# Reading a minibinder's interface with methionine-R-sulfoxide reductase

The target is bacterial free methionine-R-sulfoxide reductase, an enzyme that restores oxidized methionine. The site spans its flexible-looking N-terminal segment and the helix that follows, offering acidic side chains alongside nonpolar patches.

Target sequence: MAEELHISQTATRAEKYESLIPQIEALTSGEPDLYANLANTAAALRQAFGFFWVGFYLVKGEELVLGPFQGPIACTRIRRGKGVCGASWERRESILVPDVDQFPGHIACSSASRSEVVVPGFKGDEVALVLDVDSDQLNDFSDTDQHYLEQLMRVVEKWF

Starting binder, 92 residues: NNANLTEEEKEESERLRHEAYALILLLGKVMKRAGFSNEEYNEIVDELFMKYVGSPVATGATIEQLKAFIKELKKAYKKYEKILAEYEAANQ

A model of the two together, with the target as the first chain:
């Protein structure tokens, strides 16, 4: 039986993250499989926030390869340094993009994506994956999203 | 205000917050199996937050508030677990 997230009807965006992160920890704590936990994490984020696209890309050799996600069909492979995800991997840092059409080298995996935030996750000193979140609205992400998604990635990193 | 907590109190607060959210998830699982809607589930949890925490989230709750909240979550869980068991017995 699938578990059910609590999503407050009156919580602010920051409060939703503060509530969601410990629920994801509880949801995933008894599951040893990486892909199951990544899949449920993407699903939890989609359920709480209604993101147009949310998912993971995993570092495999010289490419990011599509992992579990929620949303429309996406690119399956992204080279290091290419697009927002590839840039996040190469720079080893989160990237917040208010308008994807203004990001040099943006890869248009979905024509409806307008803004994006990408957060890397580490195994030791190396990027192991990125969390990618897209919206079909301009400027839909802020430093608040980046901050909490970085906290969430500290949880995700424990699975590696 | 949790700003002046000792390290031991910070660890207890974190543990209690995780316990509370684990109980919230368990309550939702039981309520869904017993045929309650997501809206009914969210309303019950929101009411417990407001009554025992005074906030829609556990962030900033005192240890005493968290303990009271957890007690009520356990009571709610037991209530709906019993409803579910009776429902499943009737449908076997």
């Amino acid at each position: 039986m699938a578990e059910e997230l609590h999503i407050s009807q009156t919580a602010t965006r920051a409060e939703k993250y503060e509530s969601l992160i410990p629920q994801i920890e509880a949801l995933t704590s008894g599951e040893p499989d990486l892909y199951a936990n990544l899949a449920n994490t993407a699903a939890a984020l989609r359920q709480a926030f209604g993101f147009f696209w949310v998912g993971f890309y995993l570092v495999k050799g010289e490419e990011l390869v599509l992992g579990p996600f929620q949303g429309p069909i996406a690119c399956t492979r992204i080279r290091r340094g290419k697009g927002v995800c590839g840039a996040s991997w190469e720079r080893r840092e989160s990237i917040l993009v208010p308008d994807v059409d203004q990001f040099p080298g943006h890869i248009a995996c979905s024509s409806a994506s307008r803004s994006e935030v990408v957060v890397p996750g580490f195994k030791g000193d190396e990027v192991a994956l990125v969390l990618d979140v897209d919206s079909d609205q301009l400027n839909d992400f802020s430093d608040t999203d980046q901050h909490y998604l970085e906290q969430l990635m500290r949880v995700v990193e424990k699975w590696f | 205000n949790n700003a002046n907590l000792t390290e031991e109190e910070k660890e207890e607060s974190e543990r209690l917050r995780h316990e509370a959210y684990a109980l919230i998830l368990l309550l939702g699982k039981v309520m869904k199996r017993a045929g309650f809607s997501n809206e009914e589930y969210n309303e019950i949890v929101d009411e417990l937050f407001m009554k025992y925490v005074g906030s829609p989230v556990a962030t900033g709750a005192t240890i005493e508030q968290l303990k009271a909240f957890i007690k009520e979550l356990k009571k709610a869980y037991k209530k709906y677990e019993k409803i579910l068991a009776e429902y499943e017995a009737a449908n076997q």

Every structure here is a model, and every verdict on binding is a prediction drawn from it, not a measurement. Each step mutates the current lead, the best binder so far, and is judged against it.

## The target's N-terminal segment and neighboring helix

Step 1. Were the binder to carry Leu25→Met/Asp46→Tyr/Phe49→Leu/Pro56→Leu, how would it fare?

Result: Likely far worse. In the binder's first helix, Leu25 packs against target Leu5, Gln23, Ala26 and Leu27; methionine keeps only Gln23 and Leu27. In the second helix, Asp46's hydrogen bond and Phe49's packing with target His6 both fade. Loop position 56 still meets target Ala11.

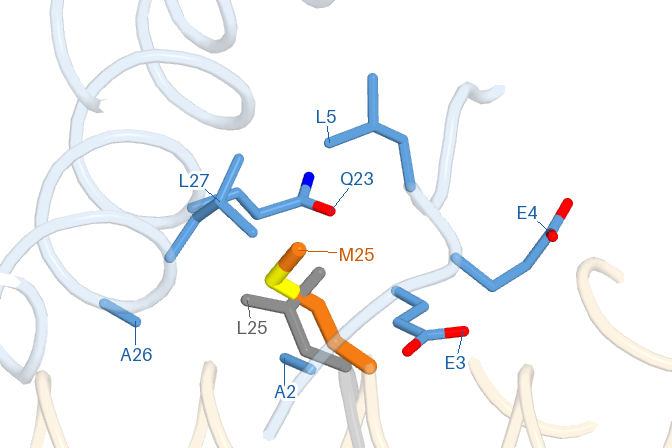
Leu25→Met near target Leu5, Gln23, Ala26 and Leu27, with the old side chain gray, the new one orange and target residues blue. Here and below, any dashes link polar atoms that lie close in one sampled model; some don't hold up in repeat predictions, and the text doesn't count them.

Step 2. Is complex formation favored or disfavored by His18→Lys/Lys29→Arg/Lys32→Arg/Glu64→Lys?

Result: Favored, by prediction, and this becomes the current lead. Lys18 turns a hydrogen bond with target Glu25 into a salt bridge. Position 29 trades packing on target Met1 for a bridge to Glu3, while Arg32 keeps the bridge to Glu4 and adds packing on Ala2. Position 64 stays off the interface. Better charge pairing plausibly explains the gain.

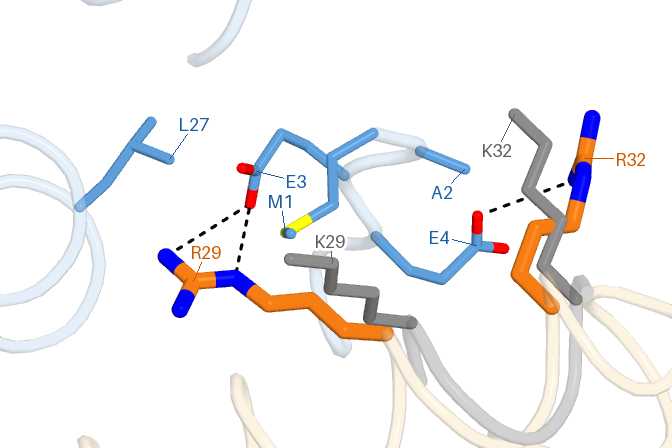
Lys29→Arg/Lys32→Arg beside target Met1, Ala2, Glu3 and Glu4.

Step 3. If we swap in Lys18→Glu/Arg32→Ile/Asn38→His/Tyr41→Glu, does the binder hold on any differently?

Result: Yes, its predicted hold is far weaker. Both mutated basic residues lose their salt bridges, and Glu18 puts like charge near target Glu25. Binder position 38 switches its hydrogen bond from target Glu4 to the Leu5 backbone. Glu41 only grazes target Glu4, Leu5 and His6, where the tyrosine ring packs.

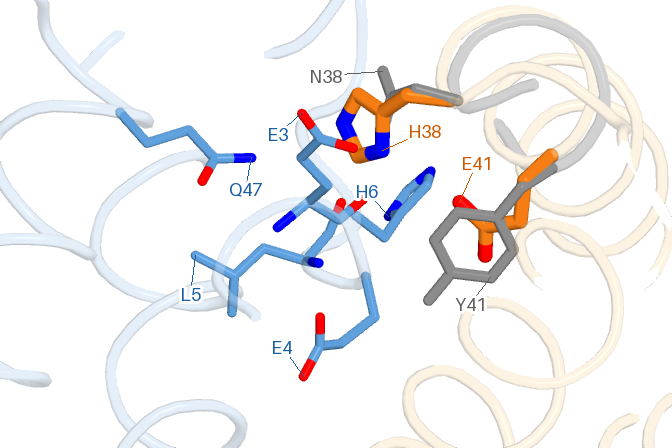
Asn38→His/Tyr41→Glu near target Glu4, Leu5 and His6.

Step 4. How would a binder with Leu25→Gln/Arg32→Val/Tyr41→Trp/Phe49→Leu compare?

Result: Likely far worse. The model cannot place it reliably, so its contacts are unknown. The mutations remove a salt-bridging charge, make a nonpolar anchor polar and resize two residues lining target His6; none can be singled out.

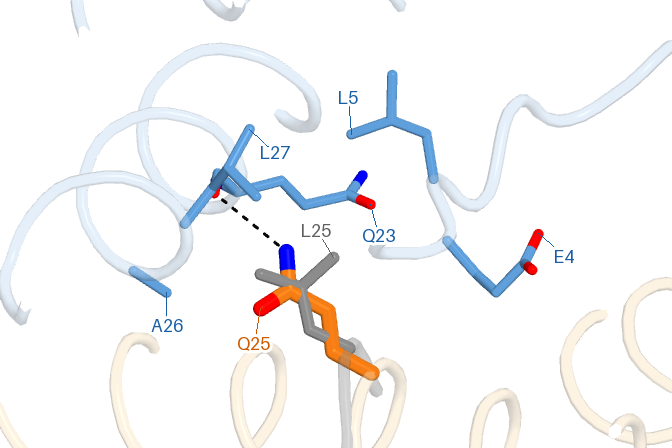
Leu25→Gln with target Leu5, Gln23, Ala26 and Leu27.

## Around target Glu4 and His6

Step 5. Does Arg33→Lys/Asp46→Ser favor or disfavor the complex?

Result: It is predicted to disfavor it. Lys33 packs on target Met1, which arginine only brushes, but Ser46 loses the hydrogen bond to target His6. Binder Asn42 picks up a bond to that histidine, while Asn38 loses its bond to target Glu4.

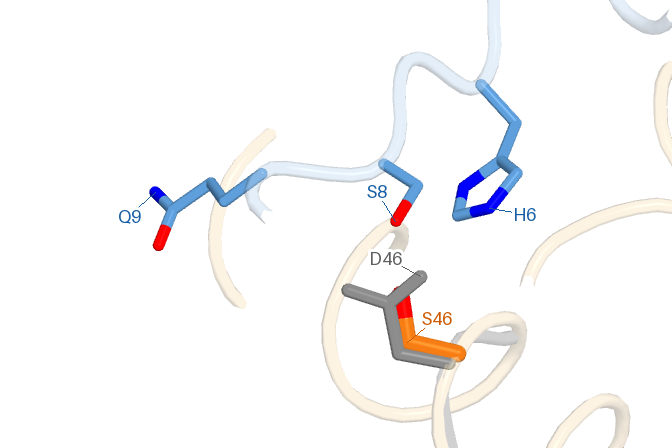
Asp46→Ser near target His6, Ser8 and Gln9.

Step 6. Does Arg17→Lys/Asn38→Ser change the binder's hold?

Result: Yes, it is expected to hold better, and both mutations carry forward. Ser38, on the second helix, keeps the hydrogen bond to target Glu4 with less packing. Neither residue at position 17 touches the target steadily. The contacts do not explain the gain.

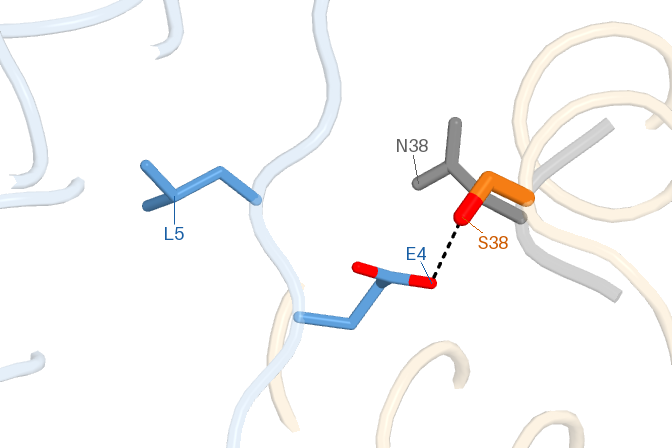
Asn38→Ser beside target Glu4 and Leu5.

Step 7. How would the binder fare with Tyr41→Met/Asp46→His?

Result: Likely far worse. Met41 packs only on target Glu4, giving up Leu5 and His6, and His46 loses aspartate's hydrogen bond to His6. Binder Asn42 again bonds to His6 but releases the target's Ile7 backbone. A broad ring and a carboxylate seem to suit this extended strand better.

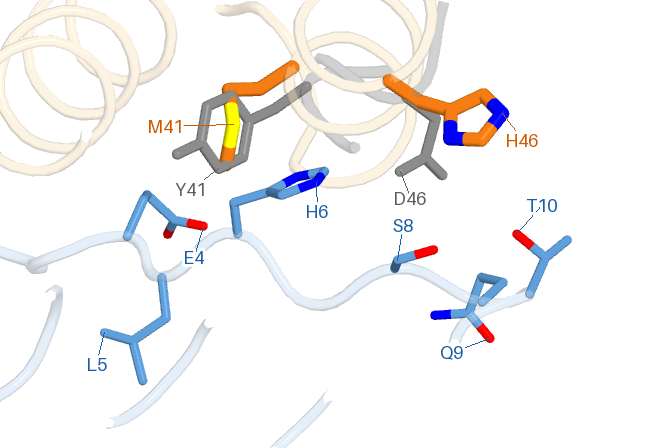
Tyr41→Met/Asp46→His along target Glu4, Leu5, His6 and Ser8.

## The binder's first helix

Step 8. Is binding favored or disfavored by Tyr21→Ser/Ile24→Tyr?

Result: Strongly disfavored in the model. Tyr21 lies across target Ser19, Pro22 and Gln23, whereas little serine reaches only Pro22. Tyr24 retains contact with target His6 and adds Gln23, but that apparently cannot replace the lost cover.

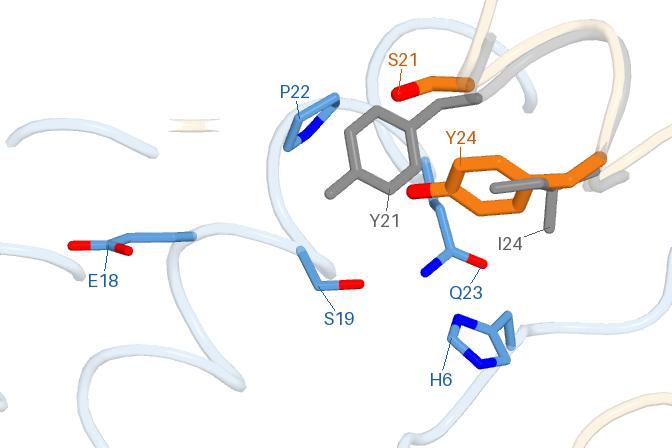
Tyr21→Ser/Ile24→Tyr near target His6, Ser19, Pro22 and Gln23.

Step 9. With Gly28→Ala/Arg29→His, does the binder grip any differently?

Result: Yes, the predicted grip is far weaker. Ala28 adds packing on target Glu4, but His29 rests on target Met1 instead of bridging to Glu3. Histidine, shorter and mostly neutral, is probably a poor substitute for arginine here.

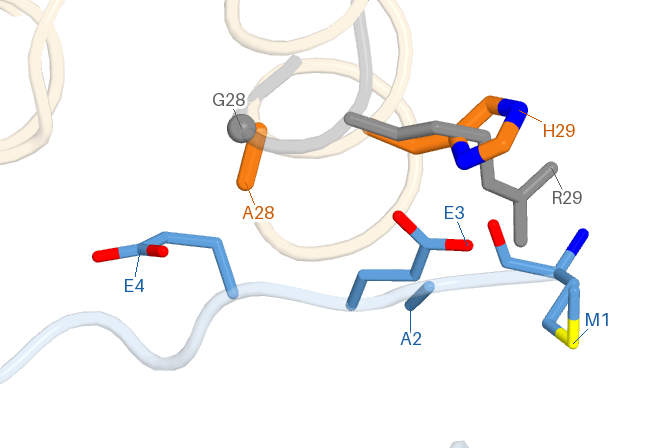
Gly28→Ala/Arg29→His beside target Met1, Glu3 and Glu4.

Step 10. Were the binder to carry Ile24→Val/Leu25→His, how would it do?

Result: Likely worse. Val24 still packs on target His6. His25 hydrogen-bonds to target Glu3 and the Glu4 backbone and keeps Gln23, Ala26 and Leu27, but loses Leu5, as does binder Tyr41. New polar bonds may not repay burying a polar ring among leucines.

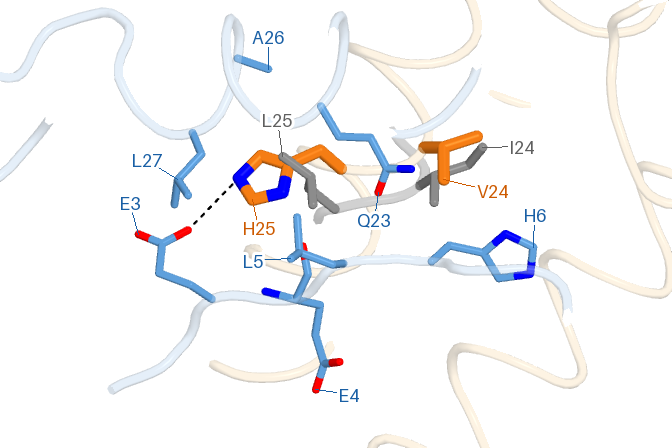
Ile24→Val/Leu25→His near target Glu3, Glu4, Leu5, His6 and Leu27.

Step 11. Is complex formation helped or hindered by Leu25→Phe/Ser55→Ala?

Result: Helped, by prediction, making this the current lead. Phe25 keeps all of leucine's partners and adds target Glu4; loop position 55 has no steady contact either way. Binder Lys17 now bridges to target Glu18 and binder Lys18 packs on Pro22, though a few contacts elsewhere lapse. The larger nonpolar ring plausibly fills the space better, but it is not tested alone.

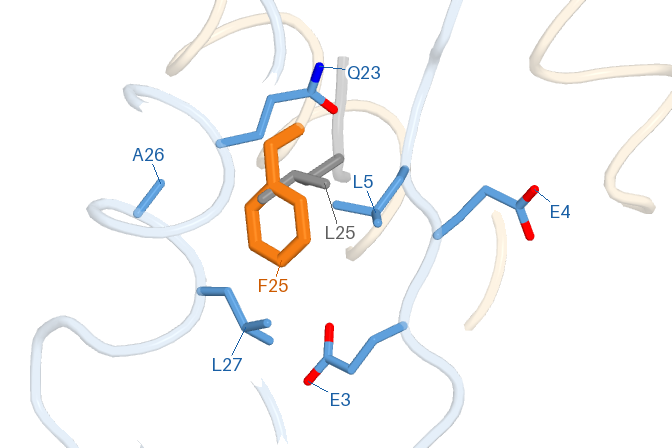
Leu25→Phe among target Glu4, Leu5, Gln23, Ala26 and Leu27.

## Aromatic and charged contacts across the site

Step 12. If we swap in Tyr21→Leu/Arg29→Asp/Tyr41→Met/Asn42→Tyr, does the hold change?

Result: Yes, it is predicted to be far weaker. No trustworthy bound arrangement emerges. Two packing tyrosines are gone, the partner of target Glu3 becomes acidic, and a lightly engaged asparagine turns bulky; any of these could contribute.

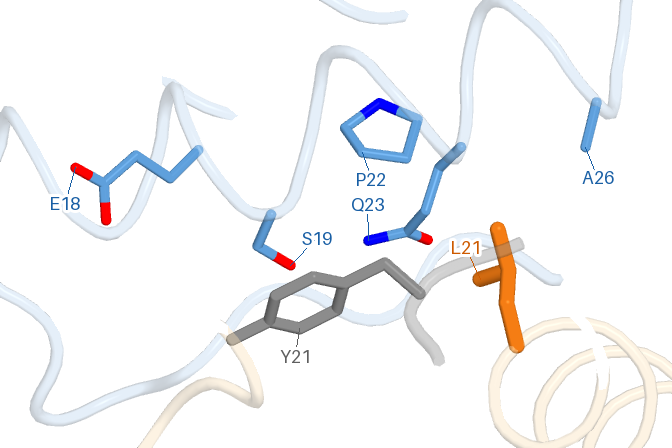
Tyr21→Leu with target Glu18, Ser19 and Pro22.

Step 13. How would Ala22→Asp/Arg33→Lys compare with the current lead?

Result: Likely worse. Lys33 packs on target Met1 just as arginine does, and position 22 remains at the fringe, near target Ala26. Binder Lys17 loses its bridge to target Glu18, and binder Lys18 leaves Pro22. An added acid facing this acidic helix may be responsible.

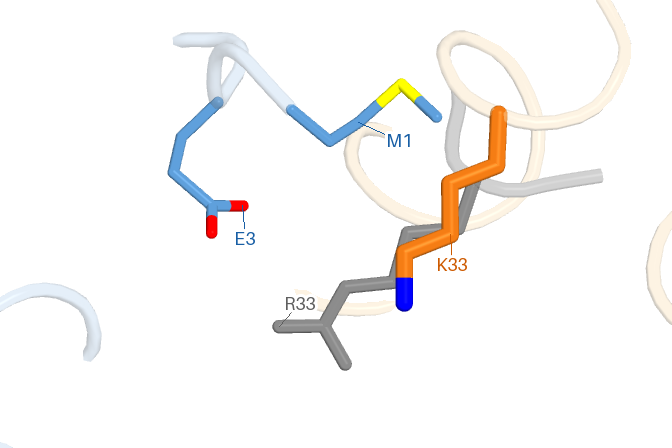
Arg33→Lys near target Met1 and Glu3.

Step 14. Is the complex favored or disfavored by Arg29→Glu/Asp46→Ile?

Result: Strongly disfavored, the model predicts. Glu29 replaces the salt bridge to target Glu3 with like charges at close range. Ile46 cannot hydrogen-bond to target His6, and binder Phe49 also loses that histidine.

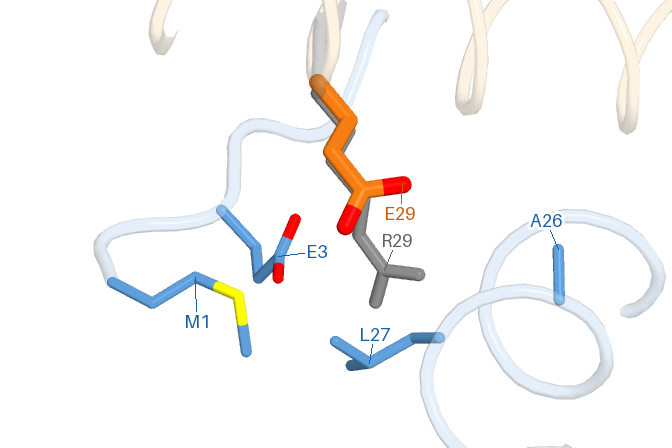
Arg29→Glu near target Met1 and Glu3.

Step 15. Does the binder hold differently with Lys18→Arg/Tyr21→Asn?

Result: Yes, its expected hold is far weaker. The binder shifts, Arg18 loses lysine's packing on target Pro22, and Asn21 merely skims that proline, where tyrosine covers target Glu18, Ser19 and Pro22. Binder Lys17's salt bridge also breaks. As in step 8, a small polar residue seems unable to replace the ring.

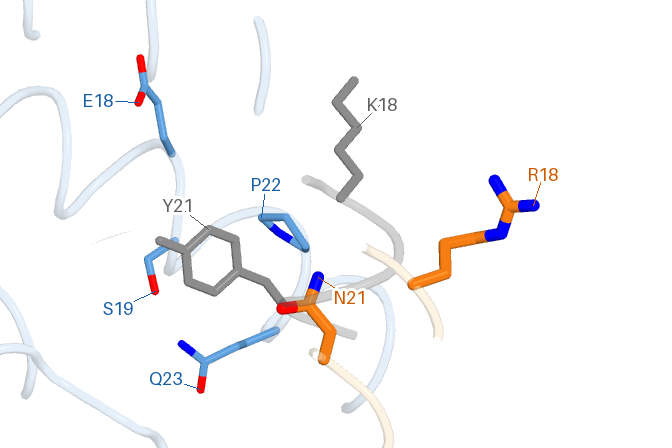
Lys18→Arg/Tyr21→Asn facing target Glu18, Ser19 and Pro22.

Step 16. How would a binder carrying Lys17→Glu/Phe25→Leu/Arg32→Tyr/Tyr41→Val fare?

Result: Likely far worse. The binder moves, and the salt bridges to target Glu18 and Glu4 disappear. Leu25 keeps its other partners but gives up target Glu4, and short Val41 loses steady contact altogether. Leucine serves in earlier leads, so the other three mutations probably cost more.

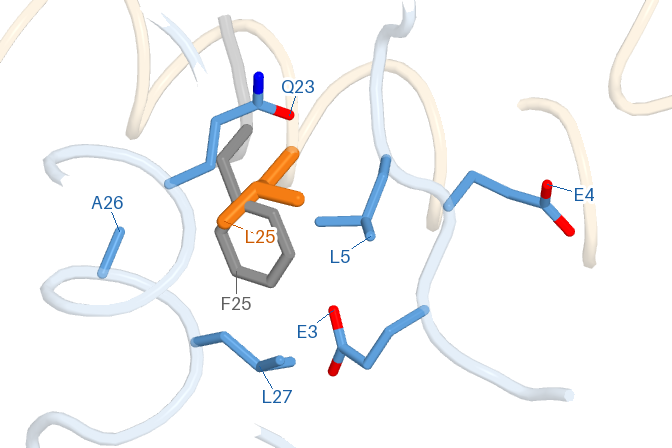
Phe25→Leu among target Glu4, Leu5, Gln23, Ala26 and Leu27.

## What this target wants

The best design comes from step 11 and combines the mutations of steps 2, 6 and 11. It is predicted to bind far better than the starting binder, with a confidently modelled interface.

Final binder: NNANLTEEEKEESERLKKEAYALIFLLGRVMRRAGFSSEEYNEIVDELFMKYVGAPVATGATIKQLKAFIKELKKAYKKYEKILAEYEAANQ

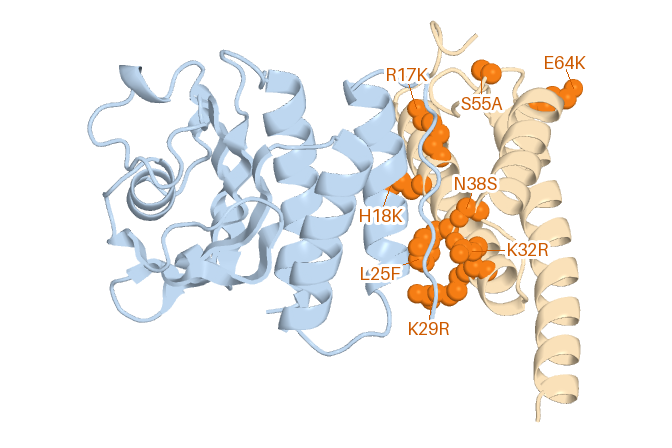
The whole final complex, with the target pale blue, the binder pale orange and side chains that differ from the start as orange spheres.

Because mutations come in groups, these preferences are inferences. The predictions favor a large nonpolar residue at binder position 25, with phenylalanine spanning the target's N-terminal segment and helix. They favor tyrosines at 21, over target Pro22, and at 41, against target Glu4 and His6. Binder Ile24, Val45 and Phe49 enclose His6, and Asp46 hydrogen-bonds to it.

Around this core they favor positive charge: binder Arg29 for target Glu3, Arg32 for Glu4 and Lys17 for Glu18, with binder Lys18 packing on Pro22. Binder Ser38 and Thr59 add hydrogen bonds to target Glu4 and Glu18, respectively.

The models argue against acids facing the target's glutamates, smaller replacements for either tyrosine, polar residues at position 25, and giving up Asp46.